# Substitutions in a nanobody against an Anaerobacillus iron-sulfur cluster biosynthesis protein

The target was an iron-sulfur cluster biosynthesis family protein from Anaerobacillus, possibly a single domain of it. The site combined a short helix near its N-terminus with a loop from the middle of the chain.

Target sequence: MQITFSIDAQNYLNGLINKDEIFVLFYDTEDCGCAVNGIPLLNIELESSKGDLVKIDTNAFELYMFKKDMIFFDDDMRIHYENNQLRLSSDFQIYTPNLAVRRMERH

Starting nanobody (VHH): EVQLVESGGGLVQAGGSLRLSCAASGSTGNIRNRGWYRQAPGKQRVVVASIDSDGDKEYSNSVKGRFTISRDNAKNTVYLQMNSLKPEDTAVYYCWLKGYNGEIYWGQGTQVTVSS

Here is the predicted structure of the unmutated complex.
Amino acid sequence: MQITFSIDAQNYLNGLINKDEIFVLFYDTEDCGCAVNGIPLLNIELESSKGDLVKIDTNAFELYMFKKDMIFFDDDMRIHYENNQLRLSSDFQIYTPNLAVRRMERH
Amino acid sequence: EVQLVESGGGLVQAGGSLRLSCAASGSTGNIRNRGWYRQAPGKQRVVVASIDSDGDKEYSNSVKGRFTISRDNAKNTVYLQMNSLKPEDTAVYYCWLKGYNGEIYWGQGTQVTVSS
């Protein structure tokens, strides 16, 4: 599994992330209280939070995922920055045209 | 250990050109991608150009059409041709290299100063 960031996505995210922080891509099914499929989001976390998370190969950033969430994503994904928004996609689908970036405490 | 050495920086007037070089030495292994970023004093770093293992090139919107990245695999060197330089291009330019092992290597930087 790999994720490729466009240059404009990298420059946008570099303005948000600090040293000692990592990205975690996860599939939020429970936190929204929804009965439908969850929503992918990109969480900024302390490096110390990486614990038993799975490191994902990227052309930039340290990025991690829960192993349980990997089933929701294709093997090759892209994050682009267009129209002041991040888009998460693969060759097969667009997961979201507006990937949220947050600093939420998770469990 | 991999070492990256930049060269080609300097002082140039607006509208001028410079060509940066970045030679890699040591055991680089399989290279995923490499490129250039720049940082002006008090500002965040900005990635300006990259080239991947397939030779596909990408540029930031601020330099697209003015800068050209290229590589010479035999010399393990990446270049940045900078044309139509503007005062806002003034920064320290760093090359970088990312291997498939997940490691990222950075150069020491070369100063580019564009006077009006």
């Amino acid at each position: 599994m790999q994720i490729t960031f466009s240059i404009d996505a990298q420059n946008y995210l570099n303005g948000l992330i600090n040293k000692d922080e990592i990205f975690v891509l996860f599939y939020d099914t429970e936190d929204c209280g929804c009965a439908v499929n969850g929503i992918p989001l990109l969480n900024i976390e302390l490096e110390s939070s990486k614990g038993d998370l799975v490191k994902i190969d990227t052309n930039a950033f340290e990025l991690y995922m829960f192993k349980k969430d990997m089933i929701f994503f294709d093997d090759d994904m892209r994050i682009h920055y267009e129209n002041n928004q991040l888009r998460l996609s693969s060759d097969f689908q667009i997961y979201t045209p507006n990937l949220a970036v947050r600093r939420m405490e998770r469990h | 250990e991999v070492q990256l050495v930049e060269s080609g920086g300097g002082l140039v007037q607006a509208g001028g050109s410079l060509r940066l070089s970045c030679a890699a030495s040591g055991s680089t292994g399989n290279i995923r991608n490499r490129g250039w970023y720049r940082q002006a004093p008090g500002k965040q770093r900005v990635v300006v150009a990259s080239i991947d293992s397939d030779g596909d090139k990408e540029y930031s919107n601020s330099v697209k059409g003015r800068f050209t990245i290229s590589r010479d695999n035999a010399k393990n060197t990446v270049y940045l041709q900078m044309n139509s330089l503007k005062p806002e291009d003034t920064a320290v330019y760093y090359c970088w290299l990312k291997g498939y092992n997940g490691e990222i290597y950075w150069g020491q930087g070369t100063q580019v100063t564009v006077s009006s």

Numbering is sequential along each chain rather than by an antibody scheme, and residues belong to the nanobody unless labelled as the target's. All structures and effects came from computation, not experiment.

At the outset, CDR1 and CDR3 met the target loop around N59, while CDR2 and framework residues V47 and N61 met the helix at target I7, D8 and N11. Each variant was built on and compared with the baseline, the best design up to that point.

## 1. N33D + E58M + Y59I

N33 in CDR1 hydrogen-bonded to the backbone of target N59. In CDR2, E58 lay against target S6 and I7, bonding to the I7 backbone, which Y59 approached only at the side of that residue. The combination was predicted to impair binding, and no reliable pose emerged. Methionine cannot replace a carboxylate's hydrogen bonding, which may have contributed.

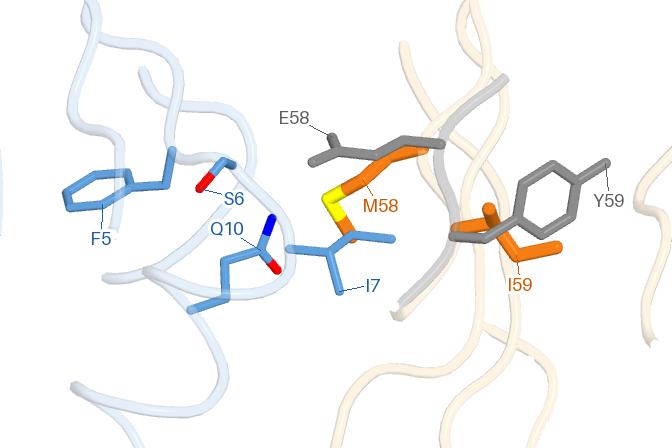
E58M + Y59I overlaid on the baseline pose near target S6, I7 and Q10, with old side chains gray, new ones orange and target residues blue. Only one of the repeated predictions is pictured each time, with dashes for its possible hydrogen bonds; the text counts only contacts that most of the models share.

## 2. E58D + K98L

E58 held the backbone of target I7, and K98 in CDR3 bonded to the backbone of target T58 and A60. This pair was computed to be unfavorable, leaving the pose uncertain. Leucine has no side-chain donor for backbone carbonyls, a plausible liability.

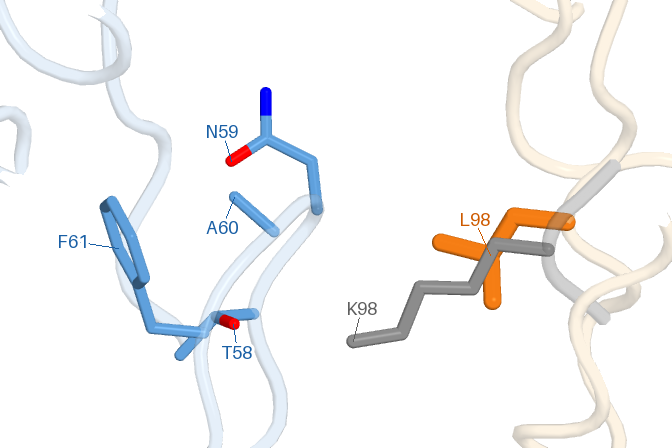
K98L beside target T58, N59, A60 and F61.

## 3. K98R + N101G

K98 bonded to the target loop, whereas N101, also in CDR3, had no stable contact. The variant was predicted to improve binding and became the baseline. R98 bonded to the backbone of target N59 and A60 and packed against both, while G101 stayed free. R32 gained a bond to the target T58 backbone, though N33 lost its packing. Arginine's several donors probably suited the loop's carbonyls, but glycine may also have helped.

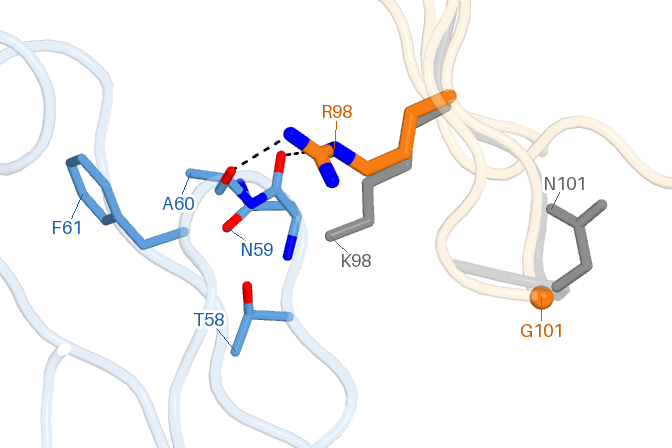
K98R + N101G with target T58 through F61.

## 4. R32N + S50F + E58M

R32 in CDR1 formed a salt bridge with target D57 and hydrogen bonds to target Q2 and T58. S50 in CDR2 grazed target I7, and E58 bonded to its backbone. The substitutions were predicted to be strongly damaging, and the complex could not be placed with confidence. Removing polar contacts on both sides of the site while adding a bulky ring may have been too much.

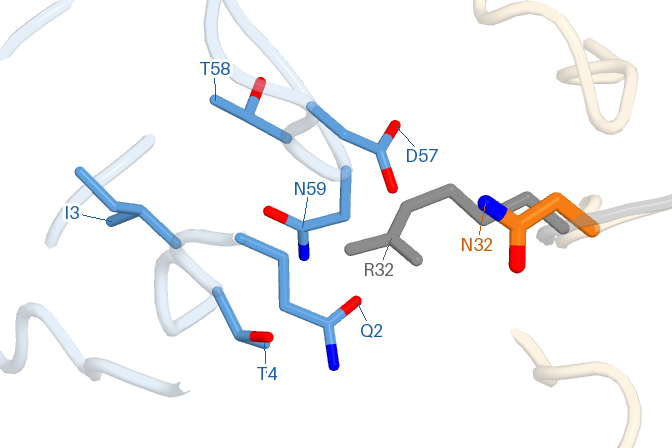
R32N overlaid on the baseline pose near target Q2, D57, T58 and N59.

## 5. S50R + Y59W + R98K

S50 and Y59 only brushed target I7, while R98 gripped the backbone of target N59 and A60. Binding was predicted to be severely impaired, with no dependable pose. Lysine offers fewer donors than arginine, and the two larger CDR2 residues may have crowded the helix.

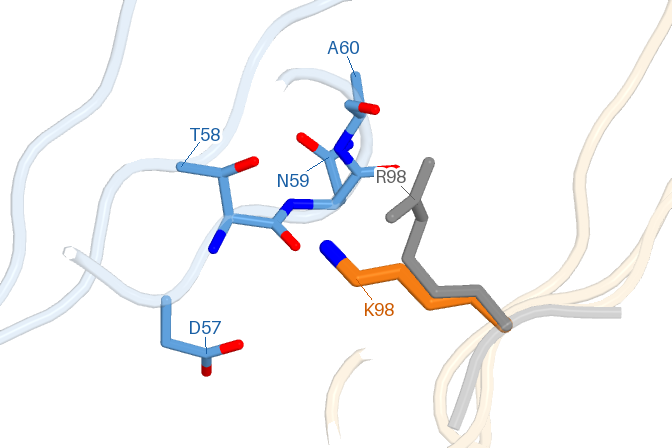
R98K overlaid on the baseline pose near target D57 through A60.

## 6. S50T + E58D

S50 was marginal to target I7, and E58 touched both target S6 and I7. The result was computed to be unfavorable. T50 packed against target I7, and D58 kept the backbone bond but no longer reached target S6. N33 regained its packing, while R32 lost its bonds to target Q2 and T58, perhaps reflecting a small shift in pose.

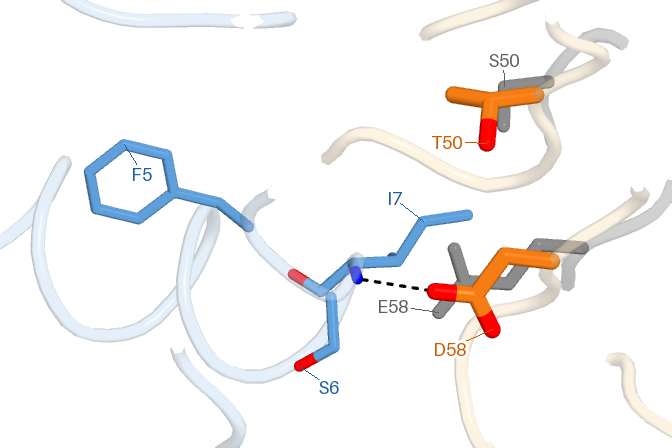
S50T + E58D next to target F5, S6 and I7.

## 7. T28L + R32H + E58D

T28 in CDR1 had no lasting contact, R32 reached target Q2, D57, T58 and N59, and E58 bonded to target I7. This set was predicted to be advantageous and was carried forward. H32 only packed against target N59, D58 kept the I7 backbone bond, and L28 stayed clear. The contacts did not explain the gain, but the salt bridge was evidently dispensable, and E58D was compatible with improvement.

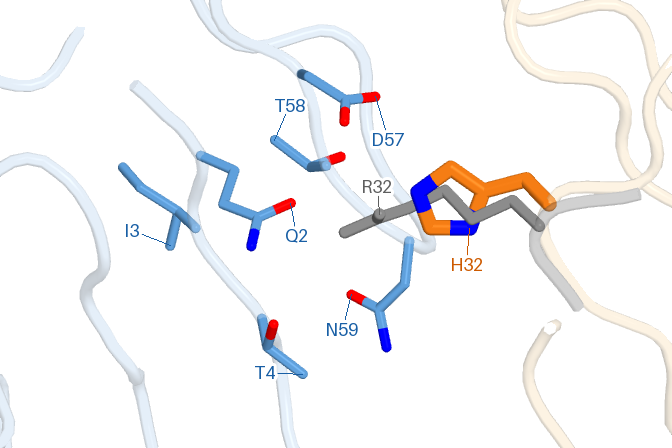
R32H near target Q2, D57, T58 and N59.

## 8. Y59F + G99K + I104T

Y59 skimmed target I7, and neither G99 nor I104 in CDR3 touched the target consistently. The variant was computed to be favorable and replaced the baseline. The new side chains added no contacts themselves. However, R98 gained bonds to the backbone of target T58 and F61, and the G101 backbone bonded to target K55, suggesting that CDR3 had settled into a better conformation.

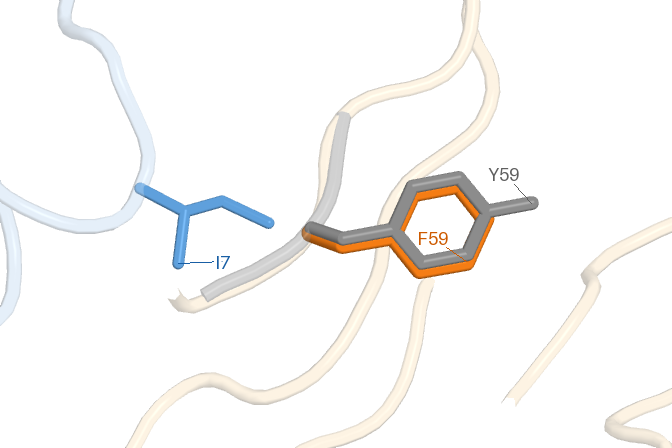
Y59F alongside target I7.

## 9. N33Y + S50Y + Y100V

N33 bonded to the backbone of target N59, S50 grazed target I7, and Y100 in CDR3 grazed target D57. The prediction was strongly unfavorable, with no credible pose. Two tyrosines in place of small side chains may not have fitted.

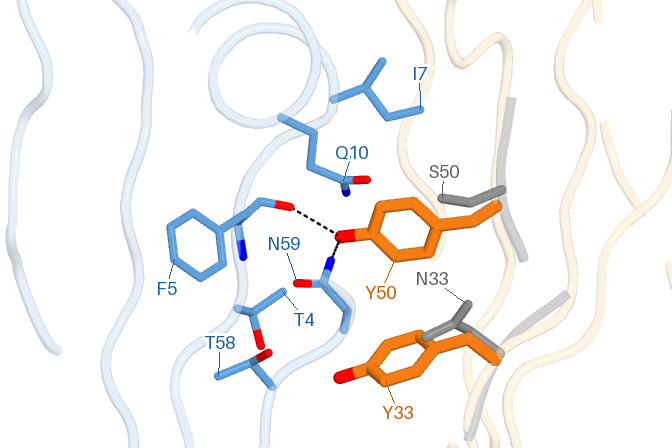
N33Y + S50Y near target I7, Q10, T58 and N59.

## 10. F59M + R98G

F59 had little contact with target I7. R98 bonded to the backbone of target T58 and F61, packed against target N59 and A60, and formed a salt bridge with target E62. These substitutions were predicted to be highly damaging, and the pose was unresolved. Glycine removed the whole arginine side chain, the likelier cause.

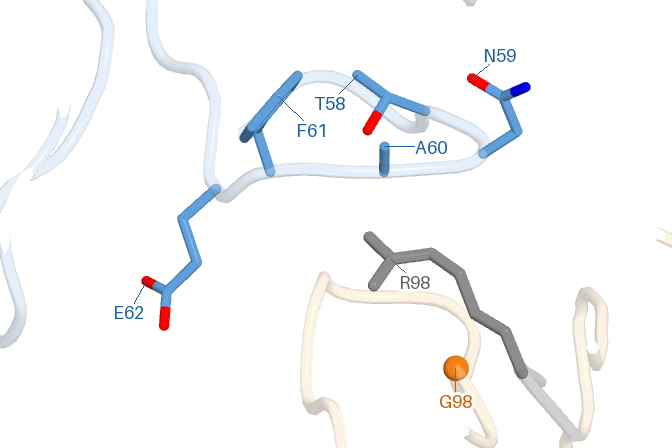
R98G beside target T58 through E62.

## 11. G29S + N33V + K57T + Y100W

G29 in CDR1 and K57 in CDR2 made no persistent contacts. N33 bonded to the backbone of target N59, and Y100 lightly touched target D57. Together the four were predicted to improve binding, giving a new baseline. V33 traded the hydrogen bond for packing against target N59, and W100 lay against target Q2 and D57, while S29 and T57 stayed free. The broader indole probably covered more surface, although its share was not isolated.

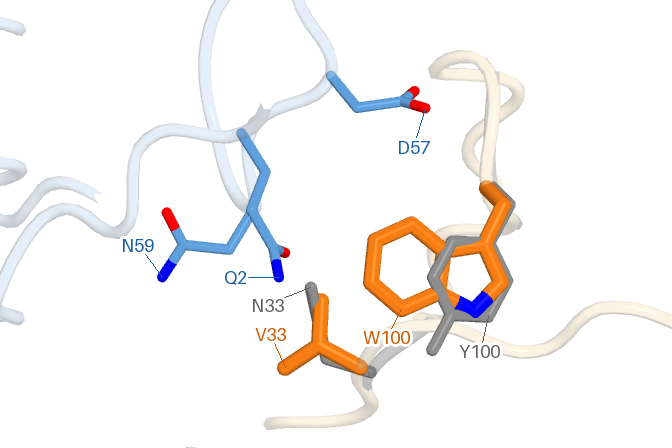
N33V + Y100W with target Q2, D57 and N59.

## 12. S50N + R98L + G101A

S50 sat at the edge of target I7, R98 held the target loop from T58 to E62, and the G101 backbone bonded to target K55 and D57. The computed effect was very unfavorable, and no trustworthy pose was found. Leucine could not supply arginine's polar contacts, and alanine may have constrained CDR3.

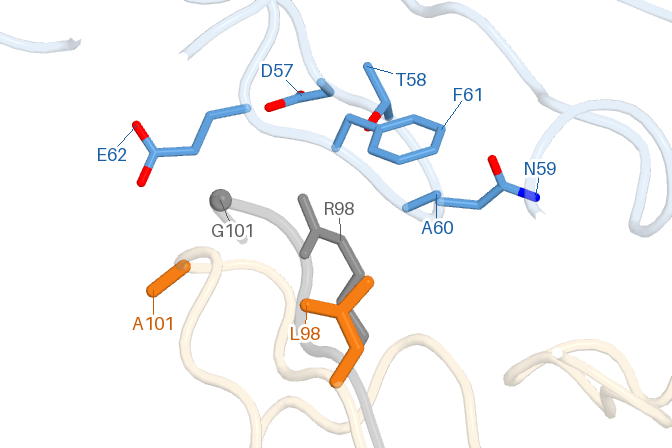
R98L + G101A along target D57 through E62.

## 13. S50G + F59I + W100Y

S50 and F59 brushed target I7, and W100 rested on target Q2 and D57. The variant was predicted to impair binding. G50 and I59 remained peripheral, while Y100 made only slight contact with target Q2 and D57. That loss of packing supported a preference for the larger ring.

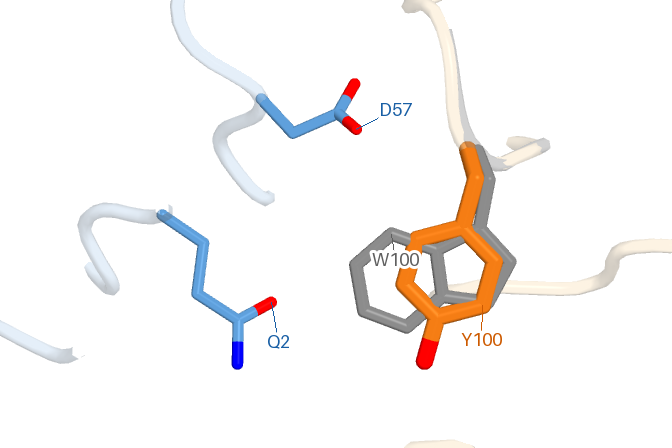
W100Y next to target Q2 and D57.

## 14. S50T + R98I

S50 scarcely met target I7, whereas R98 supplied three loop backbone bonds and the salt bridge to target E62. The pair was predicted to be severely damaging, with no convincing pose. S50T had cost less in variant 6, on an earlier baseline, which pointed to the loss of arginine.

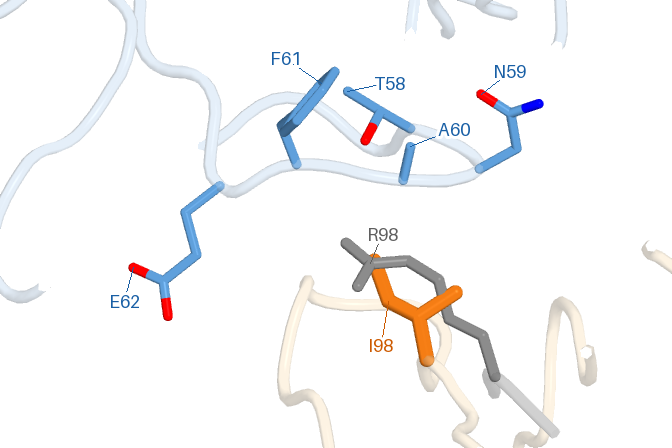
R98I beside target T58 through E62.

## 15. H32Y + S50V + F59W + G101H

H32 packed against target T58 and N59, S50 and F59 skimmed target I7, and the G101 backbone bonded to target K55 and D57. This combination was computed to be strongly unfavorable. Y32 added a bond to target Q2 and V50 packed against target I7, while W59 stayed marginal. However, H101 lost the target K55 bond, and D58 and N61 lost backbone bonds with target I7 and D8. The added bulk may have displaced the nanobody.

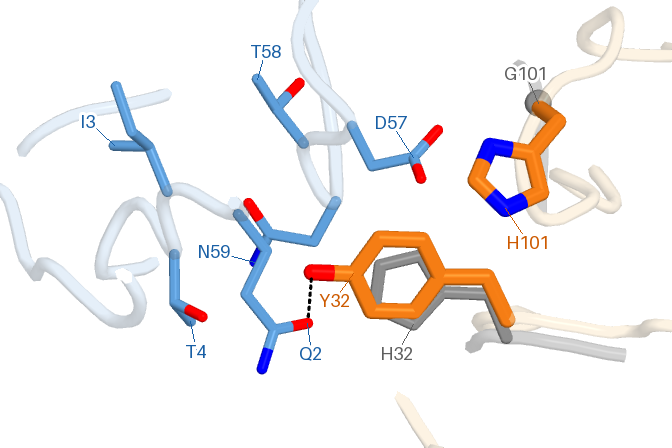
H32Y + G101H near target Q2, D57, T58 and N59.

## 16. S50N + F59P + G102S

S50 and F59 grazed target I7, and G102 in CDR3 grazed target D57 and E62. A large impairment of binding was predicted. N50 packed against target I7, while P59 and S102 touched the target only lightly. R98 lost its salt bridge and G101 its bond to target K55. Serine may have disturbed CDR3, or proline the CDR2 backbone.

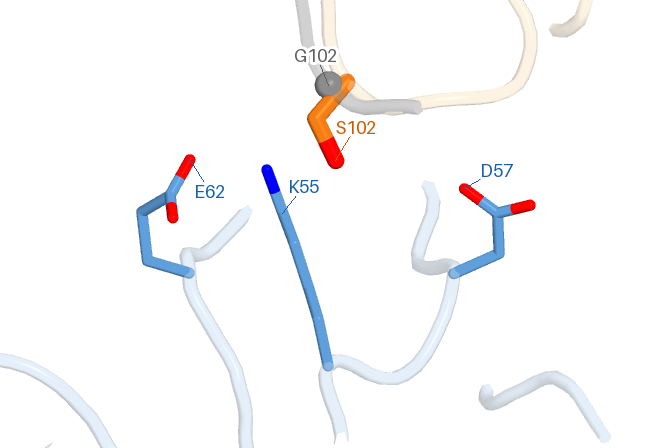
G102S near target K55, D57 and E62.

## 17. S50G + D58K

S50 was peripheral to target I7, while D58 packed against it and bonded to its backbone. The change was predicted to be very damaging and gave no reliable pose. A carboxylate suits the exposed backbone NH groups at the start of a helix, whereas lysine cannot accept such bonds.

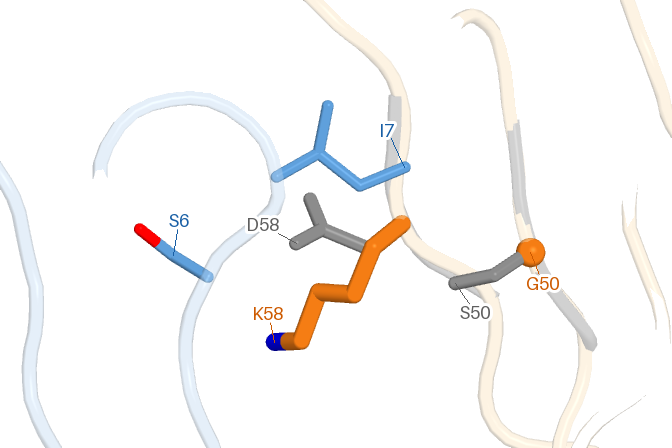
S50G + D58K overlaid on the baseline pose near target S6 and I7.

## 18. S50I + F59Y + W96Y

S50 and F59 brushed target I7, and W96 in CDR3 brushed target N59. The outcome was computed to be unfavorable. I50 packed against target I7, Y59 remained marginal, and Y96 grazed target Q10 instead. These small contact changes offered no clear explanation.

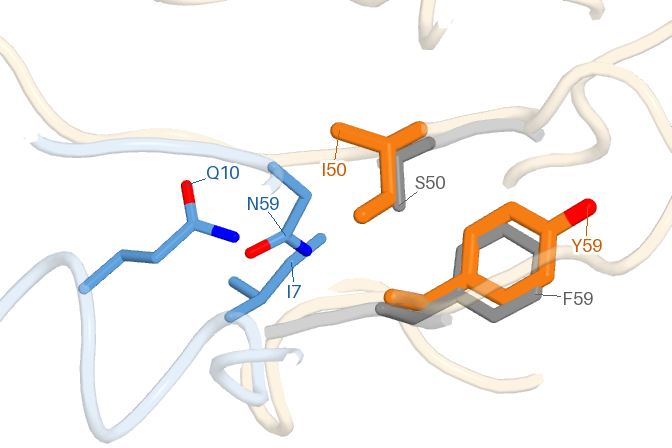
S50I + F59Y with target I7, Q10 and N59.

## 19. S50D + D58S

S50 lay just within reach of target I7, and D58 bonded to its backbone. The pair was predicted to impair binding greatly. Both new residues packed against target I7, but S58 lacked the backbone bond, and the N61 backbone lost its bond to target D8. Moving the carboxylate probably weakened the hold on the helix and placed a charge against a nonpolar side chain.

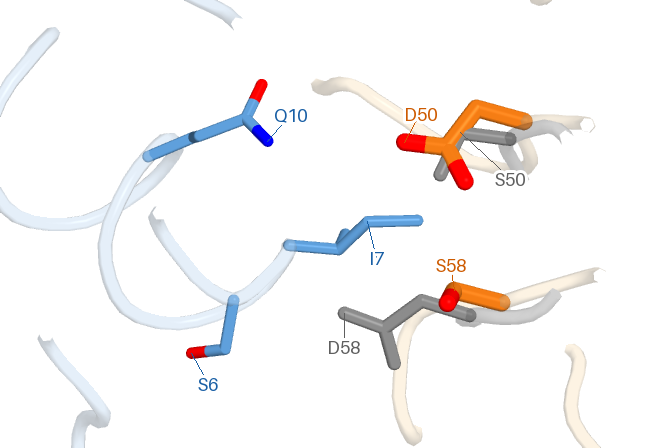
S50D + D58S beside target S6, I7 and Q10.

## The resulting design

Variant 11 was the best overall, with a confidently modelled interface and predicted binding far better than at the start. It carried T28L + G29S + R32H + N33V + K57T + E58D + Y59F + K98R + G99K + Y100W + N101G + I104T.

Final sequence: EVQLVESGGGLVQAGGSLRLSCAASGSLSNIHVRGWYRQAPGKQRVVVASIDSDGDTDFSNSVKGRFTISRDNAKNTVYLQMNSLKPEDTAVYYCWLRKWGGETYWGQGTQVTVSS

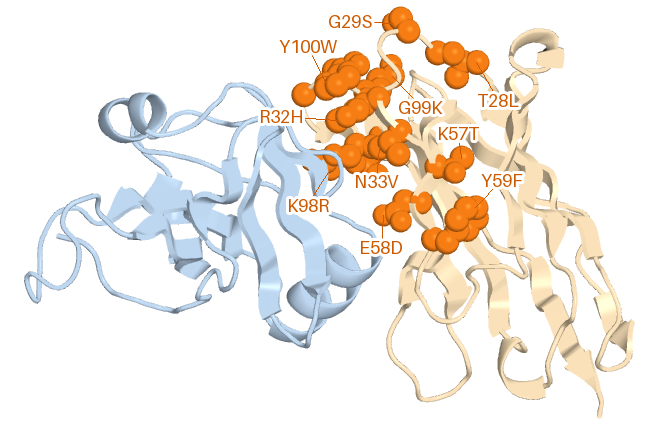
The final complex, with the target pale blue, the nanobody pale orange and side chains that differ from the start as orange spheres.

## What the predictions favored

At the target loop, the predictions favored arginine at 98, donating hydrogen bonds to the backbone of target T58, A60 and F61 and pairing with target E62. They also favored a broad ring at 100 over target Q2 and D57, and glycines at 101 and 102, with the G101 backbone reaching target K55 and D57. H32 and V33 provided compact packing around target N59.

At the helix, they favored a carboxylate at 58 for the target I7 backbone, supported by V47 against target I7 and N11, and N61 against target D8. Neither framework residue was varied.

The changes to avoid were replacing R98, removing the acid at 58 and enlarging the two CDR3 glycines. Every variant that altered S50 also fared worse, even when it added packing against target I7. Because substitutions always came in groups, these preferences remained inferences from recurring patterns.